Residue replacements in a minibinder against a Ruegeria CENP-V/GFA domain-containing protein

Target sequence: MRGHCLCGTIRYEVTPPVLSCVTCHCDSCRRQCAAPMTTYFGVRDGQWRWTGDEPKTFASSPGVTRSFCSDCGTPISFRSQSMSDVLHLYVATLDDPNQLEPTLHVAHEEKLHWLKLGDGLPTCTGPDYTKVQPLP

Starting binder, 64 residues: MSIAELQFRLLSLKHELIVAEDSKDANDPETRRYMARLSKMIRETSRELVRRDPENIPLYDYLV

Co-folded model of the target and the binder:
């Protein structure tokens, strides 16, 4: 699987399988992508490489670094300190974004109320998920 | 819980942890306690999946 930014300066290659593919409604993802939601997938280090220029990075929080193309602004990826060997890439930057389908909605409590989705996928909500049954 | 239910739980917990880490409240004591609880639940769920579904360990064992 291959991807690139809008202008083509940032390019990457990914070797399947991916670890995850989810749609996120959180404020940080919405702001980085300037979109009502975003879909991203996770890959382990060693499954991916930059084949063009490397994106510019910034710390969006003490535990999360995000990246983007400094030429065209396209959001590319984020990395969490909690999963330091996993890179998350945005599905919309794939050469063929139909190659992956999300399996879950995250931060669903932060979804914009005017956004109507009929995909039938399971949802999780941060505060409400803590009321879901713990493991036995 | 079935393996499928445990897989869903693990995915959900991991991504809720990411959301909390990148929130404006990430440094609040209440949010830190929530993140610590998520981390514990992730470790417990991952351990159970590794035990019950050893053919898919690479899906379960990435860092928290």
């Amino acid at each position: 699987m291959r991807g690139h930014c809008l202008c083509g300066t940032i390019r990457y290659e990914v070797t399947p399988p991916v670890l995850s593919c989810v749609t996120c409604h959180c404020d940080s993802c919405r702001r980085q992508c300037a979109a009502p939601m975003t879909t991203y997938f996770g890959v382990r280090d060693g499954q991916w490489r930059w084949t063009g220029d490397e994106p510019k990075t910034f710390a969006s929080s003490p535990g999360v670094t995000r990246s983007f193309c400094s030429d065209c602004g396209t959001p590319i990826s984020f990395r969490s300190q909690s999963m330091s060997d996993v890179l998350h890439l945005y599905v919309a930057t794939l050469d063929d974004p139909n190659q992956l389908e999300p399996t879950l909605h995250v931060a669903h409590e932060e979804k914009l109320h005017w956004l109507k989705l009929g995909d039938g996928l399971p949802t999780c909500t941060g505060p409400d998920y803590t009321k879901v049954q713990p493991l036995p | 819980m079935s393996i499928a239910e445990l897989q869903f739980r693990l995915l959900s917990l991991k991504h809720e942890l990411i959301v909390a880490e990148d929130s404006k409240d990430a440094n609040d004591p209440e949010t830190r306690r929530y993140m610590a609880r998520l981390s514990k639940m992730i470790r417990e769920t991952s351990r159970e999946l590794v035990r019950r579904d050893p053919e898919n360990i690479p899906l379960y064992d990435y860092l928290v």

The binder's first helix lay across target strand residues V22, Y40, H88 and L104 and reached the loops bearing S82 and C124. Its second helix touched target G126, while its third helix and tail met target L19, R44 and M83. All structures and outcomes here were computed, and none has been tested experimentally. Each round began from the best design so far, called the parent sequence.

In round 1, replacing L with S at position 17 and E with I at position 21 sent predicted binding sharply down. In the first helix, binder L17 had rested against target S82, and binder E21 had hydrogen bonded to target S61, S80 and S82. Serine offers less surface and the isoleucine side chain cannot hydrogen bond, so either replacement could have hurt. The variant could not be reliably placed on the target.

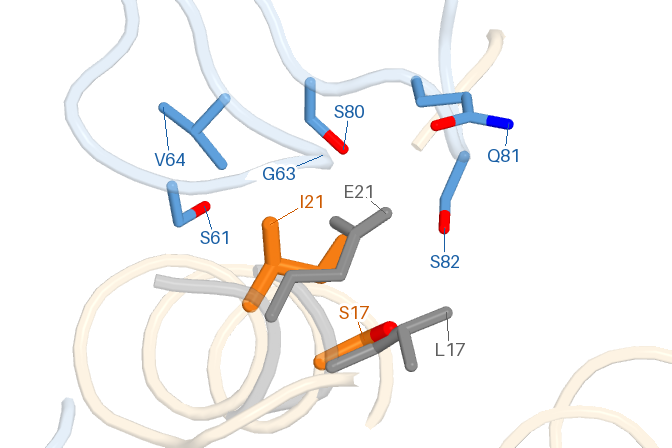
L to S at position 17 and E to I at position 21, overlaid on the parent pose, with old side chains gray, new ones orange and target residues including S61, S80 and S82 blue. Here and below, any dashes link polar atoms that lie close in one sampled model; the text follows the consensus of the predictions, so the two can differ.

Round 2, R to Q at position 37 with D to E at position 61, was predicted to destabilize the complex greatly. Binder R37, in the second helix, had no persistent target contact, whereas binder D61 formed a salt bridge with target R44. The longer glutamate may have fitted that bridge poorly, but no dependable structure emerged to distinguish the replacements.

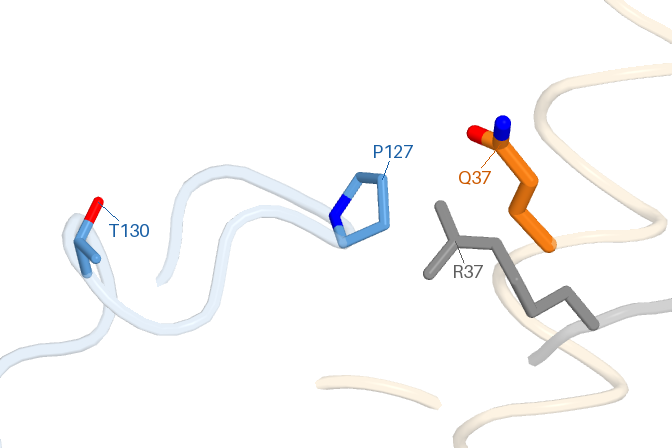
R to Q at position 37, with target P127 and T130.

When S to T at position 12 was introduced in round 3, predicted binding weakened severely. Binder S12 had sat against target C124 and Y129. The variant's position was uncertain, but threonine's extra methyl group plausibly crowded this spot, and its branching suits a helix poorly.

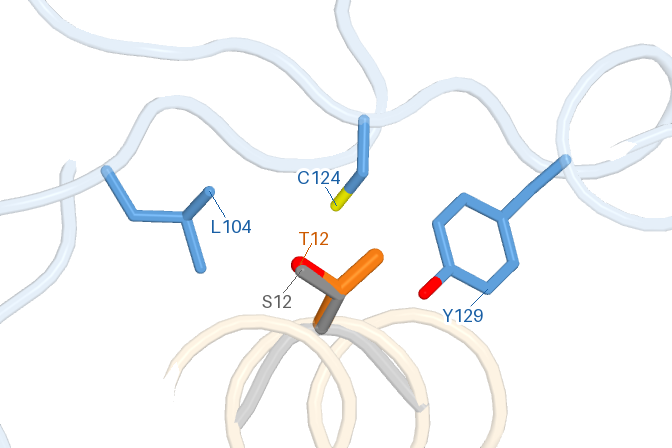
S to T at position 12, overlaid on the parent pose, with target L104, C124 and Y129.

With S to V at position 12 and V to L at position 64 applied in round 4, modelled binding was greatly reduced, and no clear pose remained. Valine branches like threonine and may likewise have crowded target C124 and Y129. Binder V64 had hydrogen bonded to target S82 backbone to backbone, which leucine could also do, although its effect was not isolated.

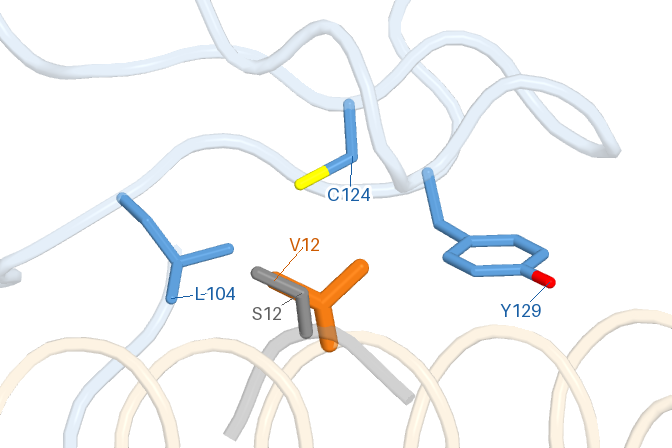
S to V at position 12, with target L104, C124 and Y129.

The round 5 variant, L to Y at position 17, was expected to bind far more weakly than the parent sequence. The leucine had touched target S82, and a bulky aromatic ring may not have fitted beside that loop. No trustworthy pose was available to confirm this.

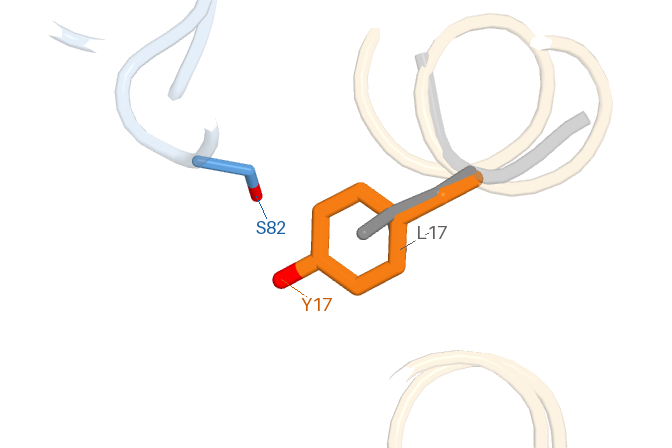
L to Y at position 17, overlaid on the parent pose, with target S82.

Round 6 built R to Q at position 37 and T to M at position 45 into the parent sequence, giving a much weaker predicted binder with no settled placement. Both positions lay in the second helix, where R37 lacked a steady partner and T45 only grazed target L135. These contacts did not explain the loss.

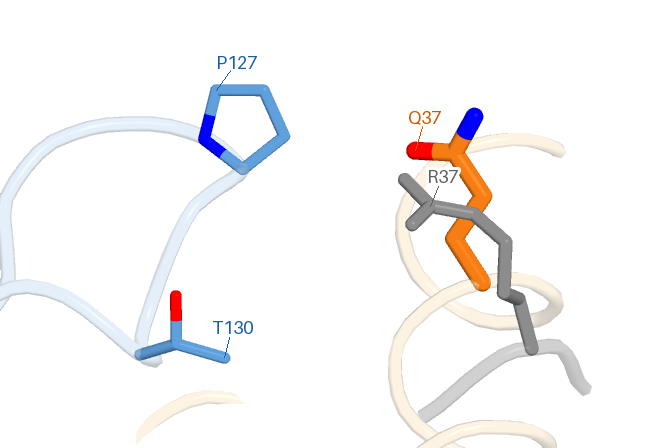
R to Q at position 37, shown with target P127 and T130.

In round 7, R to E at position 37 alone drove predicted binding far down and left the pose uncertain. Every variant lacking this arginine had fared badly, whether the substitute was neutral or acidic. Binder R37 may therefore have supported the fold or overall charge balance, since direct contacts offered no explanation.

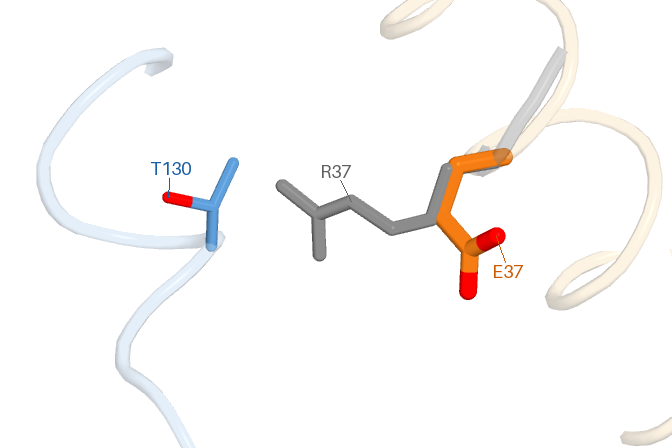
R to E at position 37, overlaid on the parent pose, with target T130.

The computed outcome of round 8, V to W at position 19, was a less stable complex. Binder V19 had nestled against target C26 and A107. Tryptophan was probably too large for that space, though its own contacts could not be established.

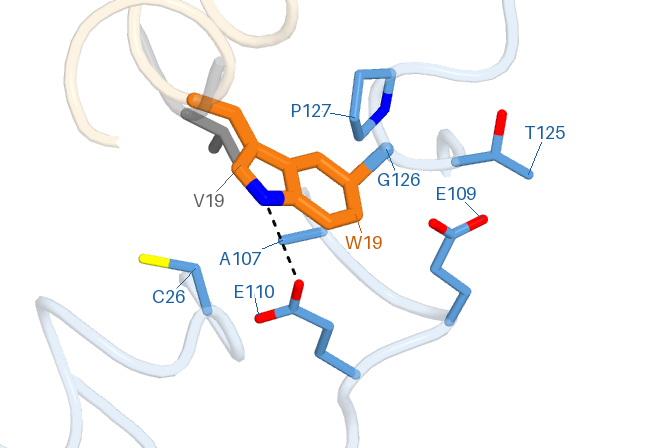
V to W at position 19, with target residues including C26, A107 and E110.

Introducing L to F at position 63 in round 9 weakened predicted binding drastically. Binder L63, in the tail, had leaned on target D85. A rigid ring may have sat poorly against this acidic loop residue, but the variant gave no reliable pose to inspect. The starting design remained the parent sequence.

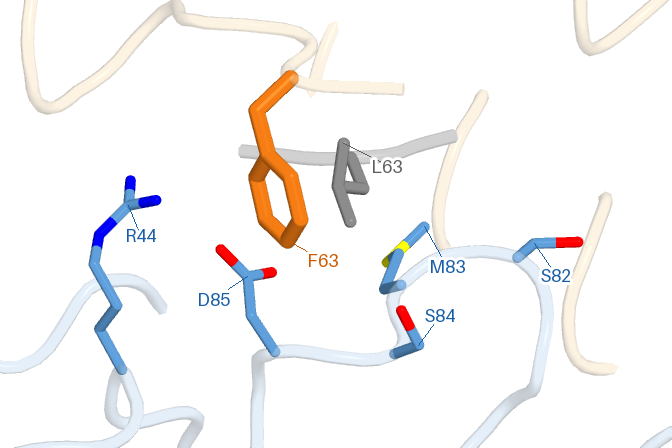
L to F at position 63, overlaid on the parent pose, with target R44, M83 and D85.

With S to A at position 12 applied in round 10, predicted binding was enhanced. Alanine kept the contact with target C124 but not Y129, and binder Y62 gained contact with target R44. Being small, unbranched and favorable to helices, alanine probably suited a space too tight for threonine or valine. This variant became the parent sequence.

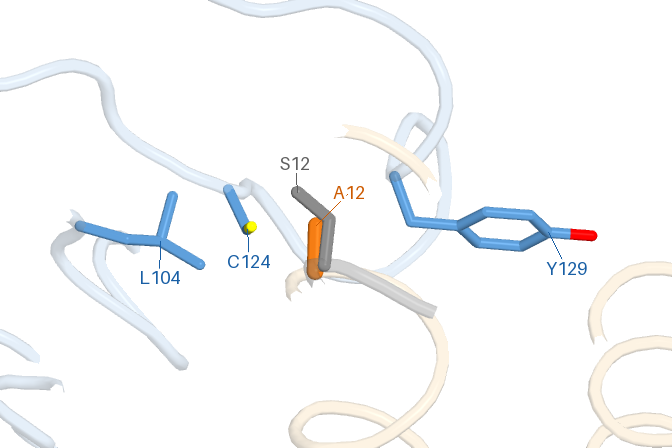
S to A at position 12, with target L104, C124 and Y129.

The round 11 variant, K to Q at position 14 with E to M at position 16, was expected to bind about as tightly as the parent sequence. Binder Q14 still touched target M83. Binder M16 gave up a hydrogen bond to the backbone of target A107, but removed a negative charge near target E109 and reached target V132. These changes may have cancelled out, and neither replacement was kept.

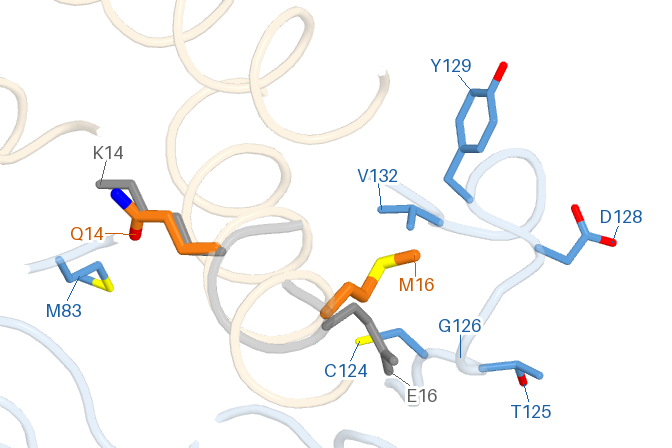
K to Q at position 14 and E to M at position 16, with target M83, C124, Y129 and V132.

Round 12 built in F to L at position 8 and E to K at position 30, producing the stronger predicted binder. Leucine met the same target residues as phenylalanine, L104, P122 and V132, and position 30 made no lasting contact in either form. Elsewhere, binder E16 and Y34 gained contacts with target T125 and P127, respectively. The helices may have seated better, but neither replacement could be credited alone. Both were carried forward.

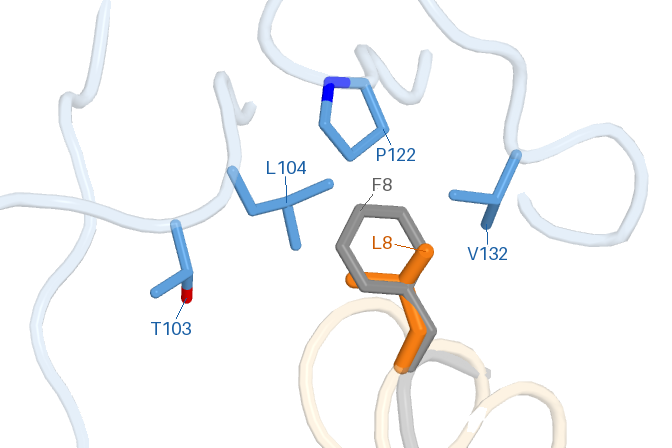
F to L at position 8, with target T103, L104, P122 and V132.

In round 13, L to F at position 8 with E to M at position 16 brought predicted binding down. The restored phenylalanine no longer reached target V132. Methionine did, but lost glutamate's hydrogen bond to target A107 and its contacts with target V106 and T125. Methionine had been tolerated in round 11, which hinted at a preference for leucine at position 8 without proving it. The parent sequence was retained.

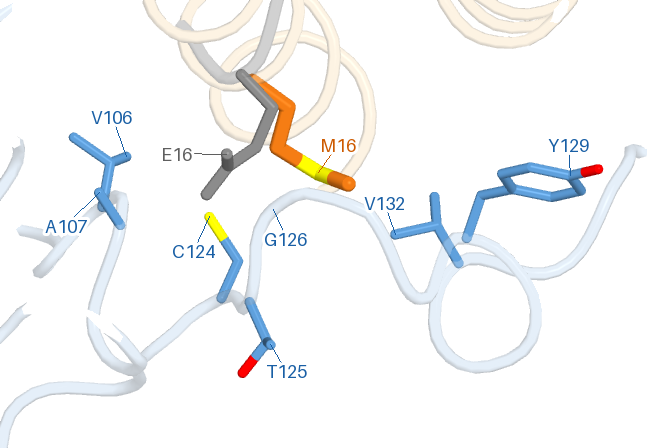
E to M at position 16, with target V106, A107, C124 and V132.

Round 14, H to L at position 15 with L to I at position 17, strongly destabilized the modelled complex. Leucine kept histidine's contacts with target V22, Y40, H88 and V106 but could not hydrogen bond to Y40. Isoleucine only brushed target S82, and binder E21 lost its bond to that residue's backbone. Either disturbance could have been responsible, and the variant was dropped.

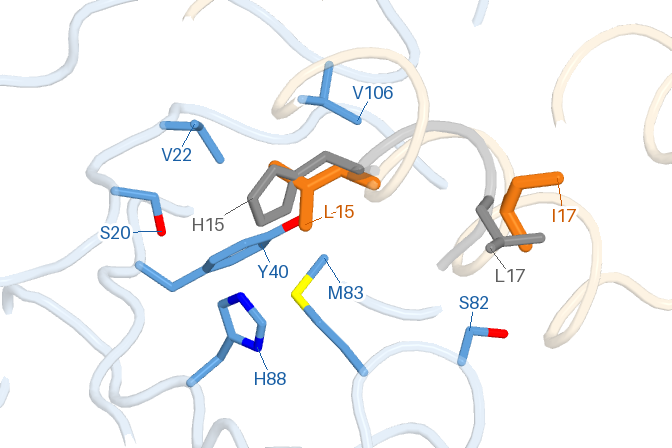
H to L at position 15 and L to I at position 17, with target V22, Y40, S82 and H88.

When A to S at position 12 and E to F at position 21 were introduced in round 15, predicted binding weakened greatly and the binder had no dependable pose. Serine undid the earlier gain beside target C124, but had been compatible with the starting complex. Losing glutamate's hydrogen bonds to target S80 and S82 therefore probably contributed. Neither replacement was kept.

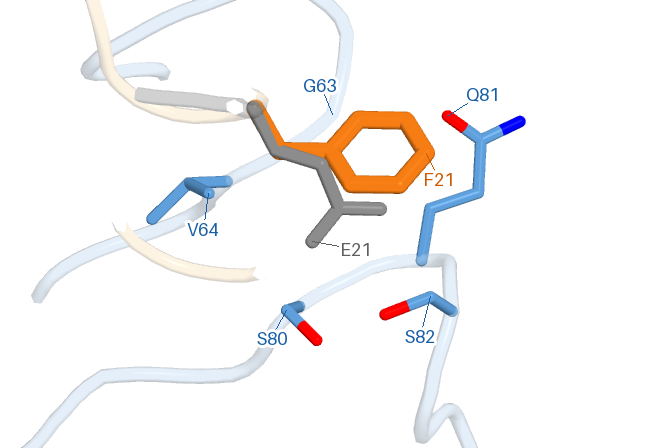
E to F at position 21, overlaid on the parent pose, with target V64, S80 and S82.

With D to M at position 22 and P to W at position 58 applied in round 16, predicted binding was enhanced. Methionine surrendered aspartate's salt bridge with target R66 and hydrogen bonds to target S60 and S61, but lay against target C29 and V64. Tryptophan added contacts with target P17 and L19. The two positions kept their backbone hydrogen bonds to target S28 and R44, respectively, and binder K24 no longer sat near the like charge of target R31. Added nonpolar contact may have outweighed the polar losses, although the replacements were not tested separately. Both were kept.

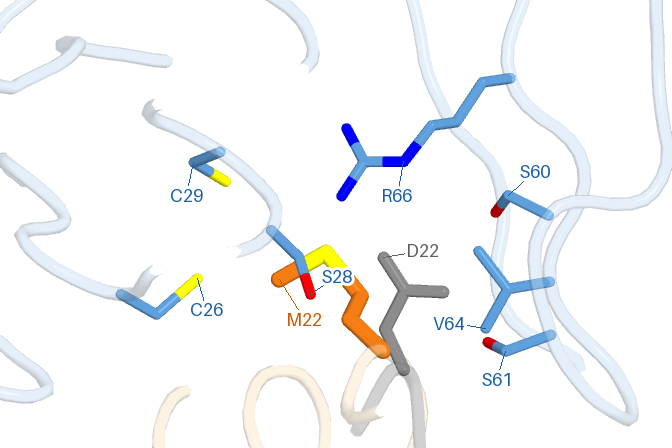
D to M at position 22, with target S28, C29, V64 and R66.

The round 16 variant was the best overall and was predicted to bind far better than the starting design. It carried the new residues L8, A12, M22, K30 and W58.

Final binder: MSIAELQLRLLALKHELIVAEMSKDANDPKTRRYMARLSKMIRETSRELVRRDPENIWLYDYLV

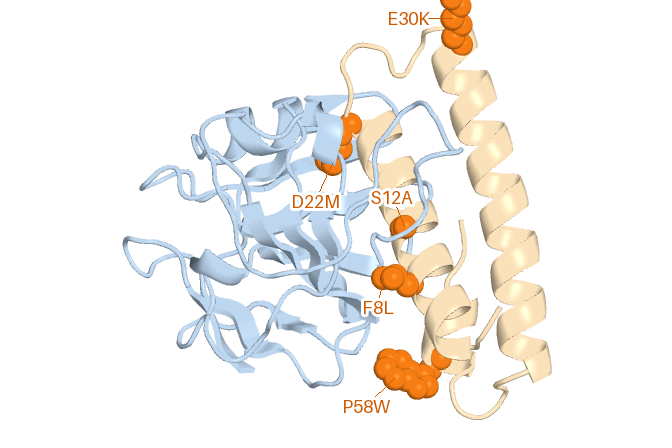
The final complex, with the target pale blue, the binder pale orange and side chains that differ from the start as orange spheres.

The predictions favored a binder whose first helix carried most of the interface. Nonpolar L8, L11 and I18 covered target L104, V22, F78 and M83, and position 12 did best with a small alanine against target C124. Moderately sized aliphatic residues suited positions 17 and 19. Among these sat polar H15, bonded to target Y40, and E21, bonded to target S80 and S82, both replaced only in pairs that fared badly. At the edges, the predictions favored M22 and W58 together, with acidic D61 retained beside target R44 and aromatic Y62 against target L19 and M83. They argued against branching at position 12, aromatic rings at positions 17, 19 and 63, and removal of binder R37, despite its lack of a steady contact with the target.